User: How can a small protein grip a surface that mixes oily side chains, charged groups and exposed backbone, when every polar group it buries must give up water? The target is the PhoP regulatory network protein YrbL from Neptunomonas.

Target sequence: MHRMFPFFSENARELRIYKKLASSLKGFIPEYEERLVITDKGLGLACRQVLDDNSDLSKSLGDYLRDTKASPEILAPQLEHFFQTLLLKKLYFFDFNLNNFLVQVHEGQPTLRFIDLKGYRKDRSVLPISYLSSFLAERKMKRRIARLYKRIML

Starting minibinder: MISHAEIKAEFKALIKAGIIYPVPDEFFKTGPYVVKGKNDQDAYVAQKAKERGLSPAEAAEVREQVLEVLRELKAEQ

Predicted complex (target, then binder):
């Protein structure tokens, strides 16, 4: 059962998703602070930056492939592992654009990180979710996965 | 309208409930973090404006009071 924050915000929703999914997605997502943080400029959501071993910000998947000219095949096993984990655990996301993945480089070895939890079960289907939600959610996620593969393999 | 004291009491309750917290100064000294959006208080202001029928000018005043409360709570850490 989800606990509602006393006010609605996108960051509060993302944090609630993190708390639900963090153990299932260990190794794929950065660590989040588990409470919204008070800063001198307001309330926000804090998470660890994803950095390469030279302390540069890790590139998005799109920027990595463009800038390094790397074959997408070097990341395909990690993408397959990530998506198979989502499917096996029935964790349905619907937004797999290139900016939602970062490529962390350590000693020349790329590691895929997933950085946007707001896409979790964000389904605007006209079909009743309670009747067909798992079937439709899985179909939709598979279409989104196929769309990502087409973008990076073509 | 909503007073500074009422706002502060509500945010203190959120701290006590473990929903938000004022970060100590060393929070940013020990590791690199990204703070996504520093405007989640605007959802609170929008909710209060609807509940209390606030004008835009009144909502802007509440927003300023919320930011002052957040600074006070951070400084009291």
């Amino acid at each position: 059962m989800h606990r509602m924050f006393p006010f609605f915000s996108e960051n509060a929703r993302e944090l609630r998703i993190y708390k639900k999914l963090a153990s299932s997605l260990k190794g794929f997502i950065p660590e989040y602070e588990e409470r919204l943080v008070i800063t001198d400029k307001g309330l926000g959501l804090a998470c660890r930056q994803v950095l390469d071993d030279n302390s540069d910000l890790s590139k998005s998947l799109g920027d990595y492939l463009r800038d390094t000219k790397a074959s997408p095949e070097i990341l395909a096993p990690q993408l397959e592992h990530f998506f198979q984990t989502l499917l096996l655990k029935k964790l349905y996301f619907f937004d797999f654009n290139l900016n939602n993945f970062l490529v962390q480089v350590h000693e020349g070895q790329p590691t895929l990180r997933f950085i946007d939890l707001k896409g979790y079960r964000k389904d605007r289907s006209v079909l009743p979710i309670s009747y067909l939600s798992s079937f439709l959610a899985e179909r939709k996620m598979k279409r989104r996965i196929a769309r990502l593969y087409k973008r990076i393999m073509l | 309208m909503i007073s500074h004291a009422e706002i502060k009491a509500e945010f203190k309750a959120l701290i006590k409930a473990g929903i938000i917290y004022p970060v100590p100064d060393e929070f940013f000294k020990t590791g690199p973090y990204v703070v996504k959006g520093k405007n989640d208080q605007d959802a609170y202001v929008a909710q209060k404006a609807k509940e209390r029928g606030l004008s835009p000018a009144e909502a802007a005043e509440v927003r300023e009071q919320v930011l002052e409360v957040l600074r006070e709570l951070k400084a009291e850490q």

Model: It has to cover the oily patches while replacing the hydrogen bonds to water. All structures and binding outcomes here are computed predictions, not measurements. Each candidate is compared with the working design, the best so far, and replaces it only by improving on it.

User: Binder Y33 lies against target C47 and R48, while V34 pairs backbones with C47 and touches Q49. What comes of Y to H at position 33 and V to K at position 34?

Model: Predicted affinity is about the same, so the starting design stays. H33 hydrogen-bonds to target E33, and K34 keeps valine's contacts, probably because backbone pairing depends little on this side chain.

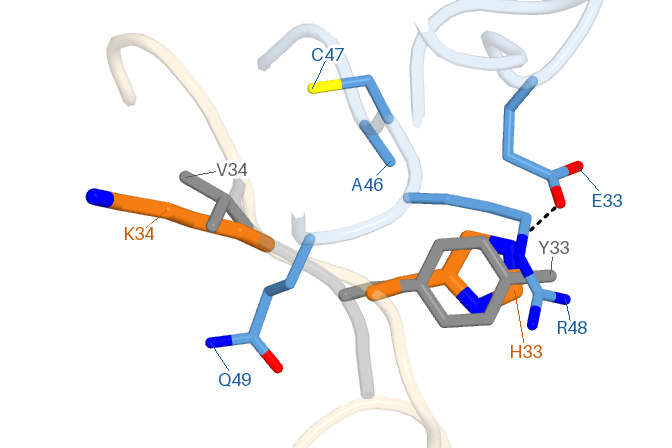
Y to H at position 33 and V to K at position 34, with old side chains gray, new ones orange, and target residues including E33, C47 and Q49 blue. In every panel, a dashed line is a polar contact in that particular model; some don't hold up in repeat predictions, and the text doesn't count them.

User: How about D to E at position 40 and Y to W at position 44? In this binder helix, D40 meets target S9, N11, L36 and L43, and Y44 rests on target F7.

Model: The modelled interface improves, and this becomes the working design. E40 adds a hydrogen bond to target S9, while binder L14, I19 and I20 join W44 around F7. Longer reach and a broader ring may both help.

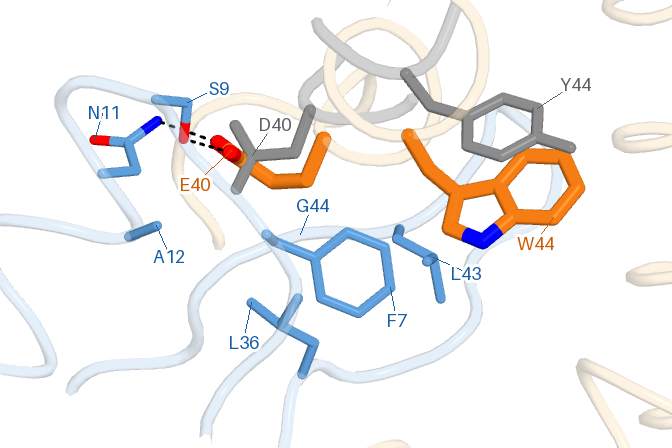
D to E at position 40 and Y to W at position 44, beside target F7, S9 and N11.

User: Binder Y21 touches target R35 and pairs backbones with L36 and I38; W44 covers target F7. What about Y to M at position 21 and W to H at position 44?

Model: This is a poorer predicted binder. M21 adds target E33 and V37, but H44 shifts to target S9, and F7 loses its hydrophobic cluster. A smaller, polar ring plausibly shelters phenylalanine less well.

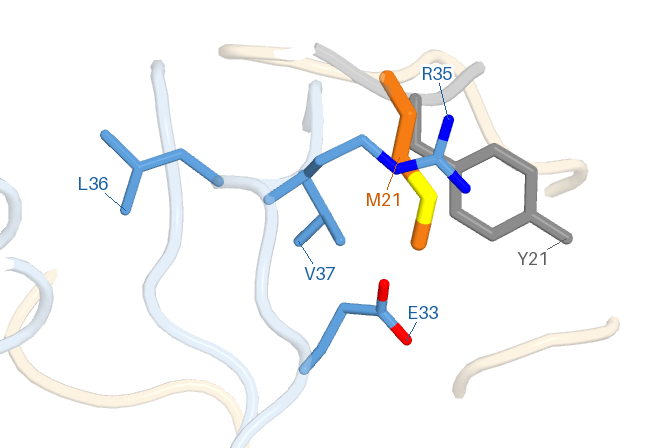
Y to M at position 21, near target E33, R35 and V37.

User: And Y to F at position 33 with L to Q at position 70? The tyrosine spans target A46 to R48, and the helical leucine covers I38, G42 and L43.

Model: The modelled interface holds roughly level, and neither mutation is kept. F33 adds target Y32 and E33, while Q70 retains only I38. The effects could be small or could cancel.

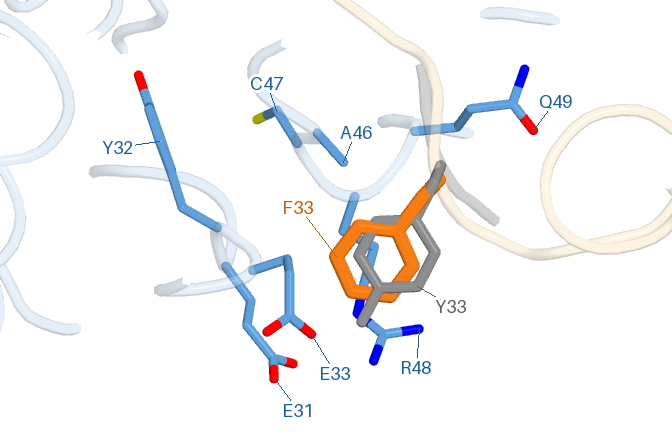
Y to F at position 33, near target Y32, E33 and R48.

User: Binder P32 bonds to the backbone of target Q49, beside Y33 on target A46 to R48. What follows P to L at position 32 and Y to W at position 33?

Model: Predicted affinity hardly moves, so the working design stands. L32 keeps the backbone bond, and W33 extends across target E31 to E33. Extra coverage here apparently buys little.

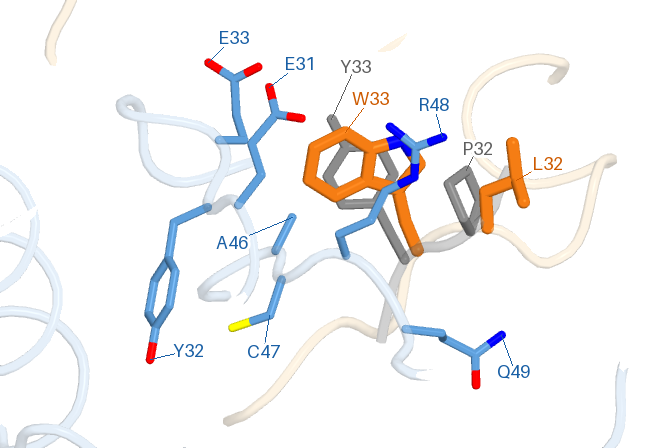
P to L at position 32 and Y to W at position 33, with target E33, R48 and Q49.

User: Consider F to Q at position 11 and A to P at position 43. The phenylalanine grazes target F7 and L43, and the alanine sits against target F8.

Model: The candidate is a far poorer predicted binder, with no reliable placement on the target. Proline may disrupt its helix, and glutamine may weaken the binder's hydrophobic core.

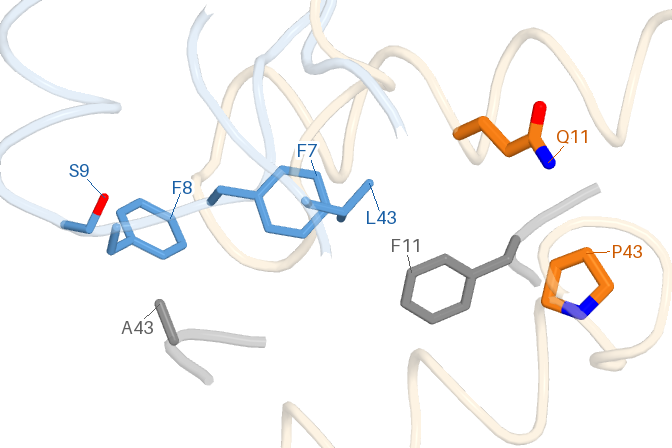
F to Q at position 11 and A to P at position 43, overlaid on the earlier pose near target F7, F8 and L43.

User: In a binder loop, G18 skims target R35, while I19 covers F5 to F7 and bonds to the L36 backbone. What about G to A at position 18 and I to N at position 19?

Model: Predicted affinity falls sharply. A18 reaches target F5, but N19 loses isoleucine's contacts, and binder Y21 loses its bond to target L36. A polar amide probably suits this oily patch badly, though replacing glycine could also strain the loop.

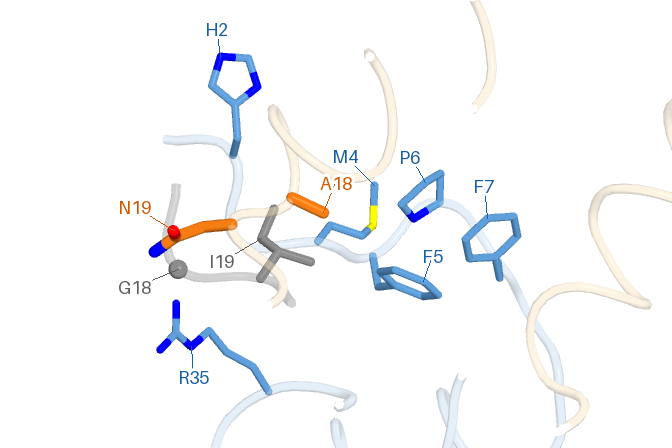
G to A at position 18 and I to N at position 19, near target F5, P6 and F7.

User: What of K to F at position 36 and A to L at position 43? The lysine forms a salt bridge with target E14 and lies along L45; the alanine touches target F8.

Model: The modelled interface deteriorates. F36 keeps only the backbone bond to target L45, and the new leucine meets target F7 and S9 as binder L14, I19 and I20 leave F7. Lost charge pairing and crowding are both plausible causes.

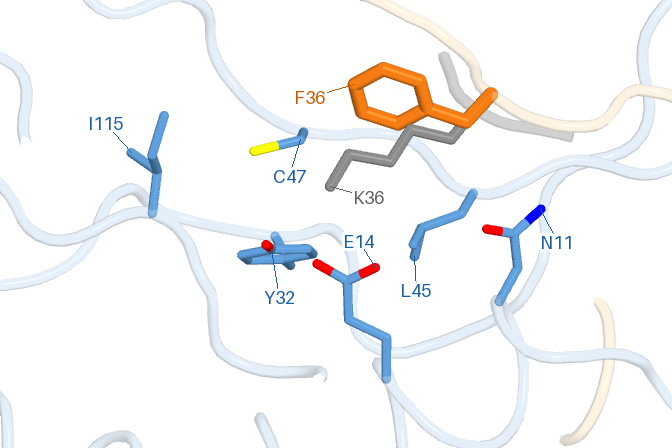
K to F at position 36, beside target E14 and L45.

User: Binder F27 contacts target A46, and K74 contacts target I38. How do F to Q at position 27 and K to Q at position 74 fare?

Model: They make a poorer predicted binder. Q74 gains a hydrogen bond to the I38 backbone, but Q27 finds no lasting partner. The bond may not repay the lost aromatic packing.

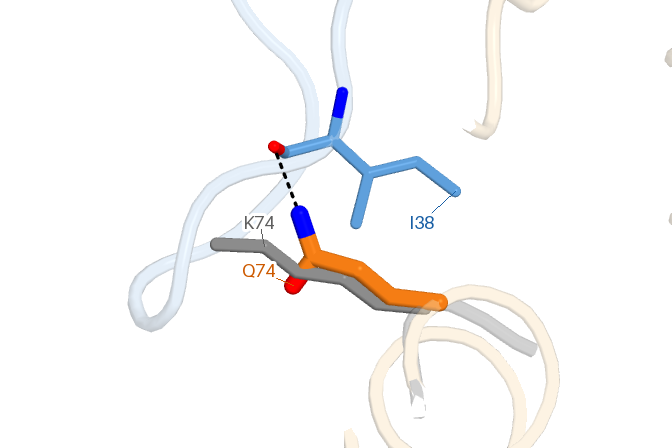
K to Q at position 74, beside target I38.

User: Take N to Y at position 39 and L to H at position 67. The asparagine pairs backbones with target L43, and the leucine brushes target K41 and G42.

Model: Predicted affinity falls. Y39 lies over target K41 to L43 without that backbone bond, and H67 only grazes target D40. The bulky ring may pull its loop out of register.

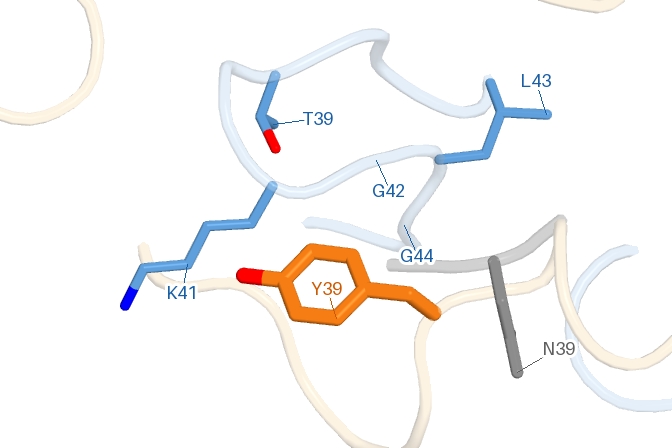
N to Y at position 39, near target K41, G42 and L43.

User: Binder L14 presses on target P6 and F7, while G37 lightly meets target N11, L43 and G44. What happens with L to T at position 14 and G to H at position 37?

Model: The modelled interface deteriorates severely, leaving no dependable bound arrangement. Threonine offers less oily surface, and histidine may not fit the loop; either could be responsible.

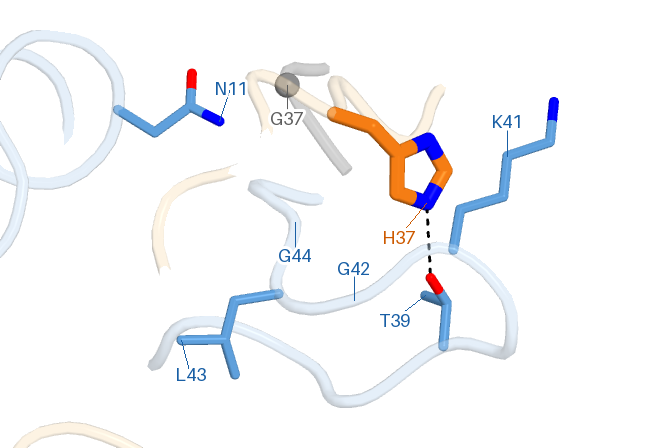
G to H at position 37, near target N11, L43 and G44.

User: What about G to E at position 18 and P to M at position 22? These loop residues only skim target R35 and I38, respectively.

Model: Predicted affinity falls steeply, and the binder's placement is uncertain. Such faint contacts do not explain it; glycine and proline may instead set the loop's shape.

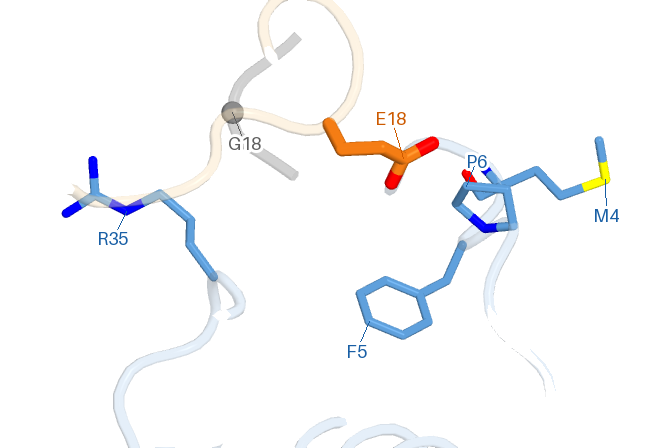
G to E at position 18, overlaid on the earlier pose near target F5 and R35.

User: Binder I20 touches target F7 and L43, and E40 hydrogen-bonds to target S9 and N11. How about I to F at position 20 and E to D at position 40?

Model: The result is a much poorer predicted binder. F20 adds target L36 and I38, and D40 keeps the hydrogen bonds, but binder I19 leaves target F7 and the binder strand loses target A46. The larger ring perhaps displaces its neighbours, though the shorter acid may contribute.

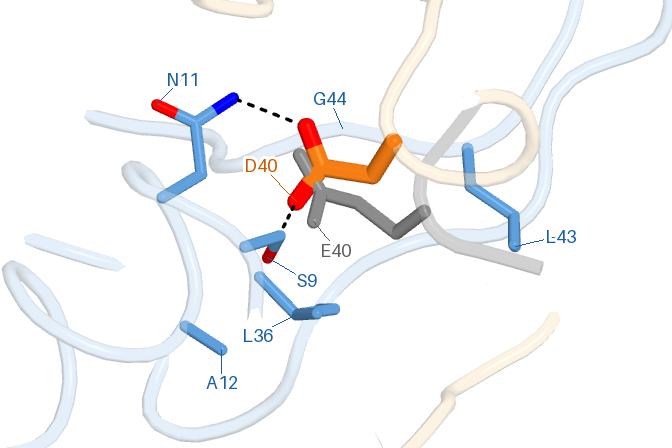
E to D at position 40, beside target S9, N11 and L43.

User: And Y to L at position 21 with Y to V at position 33? The first tyrosine touches target R35 and bonds to the L36 and I38 backbone; the second spans A46 to R48.

Model: Predicted affinity rises, and both mutations enter the working design. L21 keeps the backbone bonds and adds target E33 and V37, V33 touches only A46, and binder D25 gains a salt bridge to target R35. Smaller side chains, including strand-favoring valine, may let the surfaces settle together.

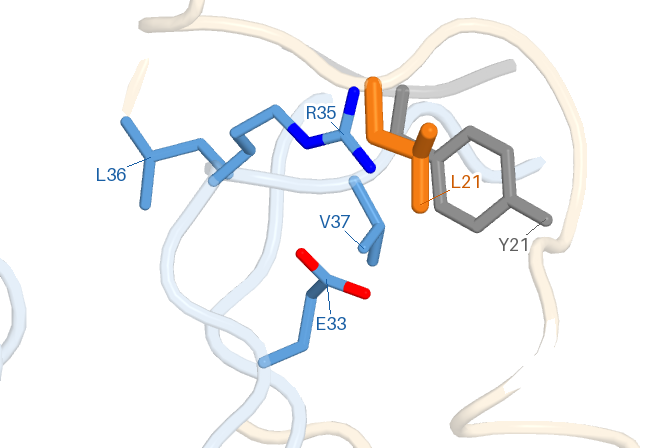
Y to L at position 21, near target E33, R35 and V37.

User: Binder I19 now covers target M4 to F7, and the G31 backbone bonds to target R48. What comes of I to D at position 19 and G to E at position 31?

Model: The modelled interface deteriorates greatly. E31 forms a salt bridge with R48, but D19 retains only F5 of that patch, plus its backbone bond to target L36. Placing charge among oily residues is the likely cost.

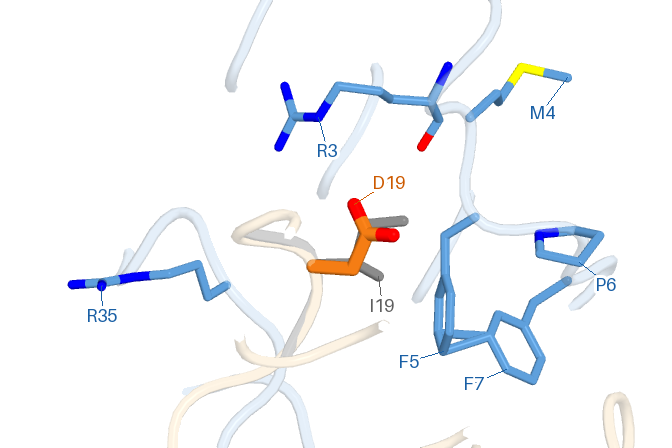
I to D at position 19, near target M4, F5, P6 and F7.

User: What about L to I at position 21 and A to L at position 43? The leucine contacts target E33, R35 and V37, and the alanine target F7 and F8.

Model: This candidate is a poorer predicted binder. I21 keeps the same partners, while the new leucine trades target F7 for S9. Crowding at position 43 seems likelier than trouble at 21, although neither mutation is isolated.

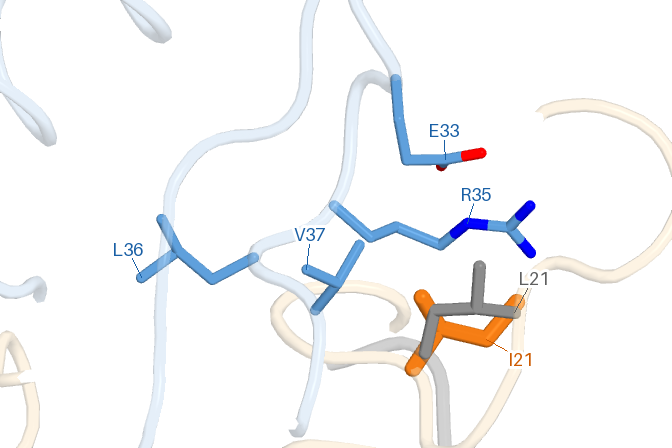
L to I at position 21, near target E33, R35 and V37.

User: Which design comes out best overall?

Model: The one carrying L21, V33, E40 and W44. It is a far better predicted binder than the start, with a confidently modelled interface.

Final sequence: MISHAEIKAEFKALIKAGIILPVPDEFFKTGPVVVKGKNEQDAWVAQKAKERGLSPAEAAEVREQVLEVLRELKAEQ

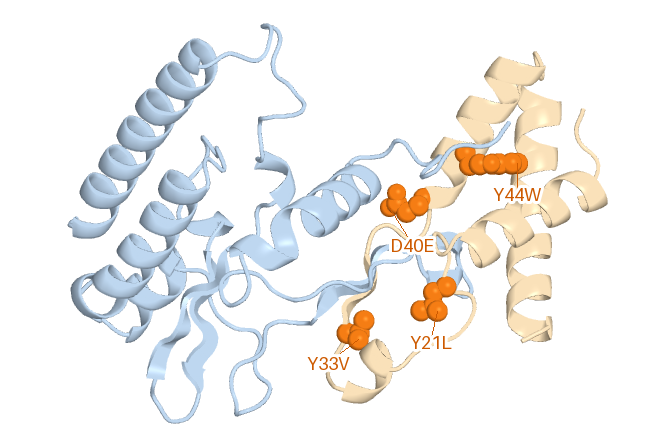
The final complex, with the target pale blue, the binder pale orange and side chains differing from the start as orange spheres.

User: So what does this target want from a binder?

Model: The predictions favor hydrophobic cover for target M4 to F8, supplied by binder L14, I19, a broad W44 and a small A43. Binder I20 and L70 cover target I38 and L43, while aromatic F27 lies by target Y32 and R48.

They also favor backbone pairing, from binder positions 19 and 21 to target L36 and I38, and from 32, 34, 36, 39 and 40 to the target stretch from L43 to Q49. Leucine at 21 and valine at 33 suit this arrangement together. Among polar groups, binder E40 meets target S9 and N11, K36 pairs with target E14, and D25 with target R35.

Because mutations come in pairs, the cautions are inferences: avoid polar residues facing the oily patch, extra bulk at binder positions 20, 39 and 43, loss of the charge at 36, and replacement of G18, P22 or G37 in the binder's loops.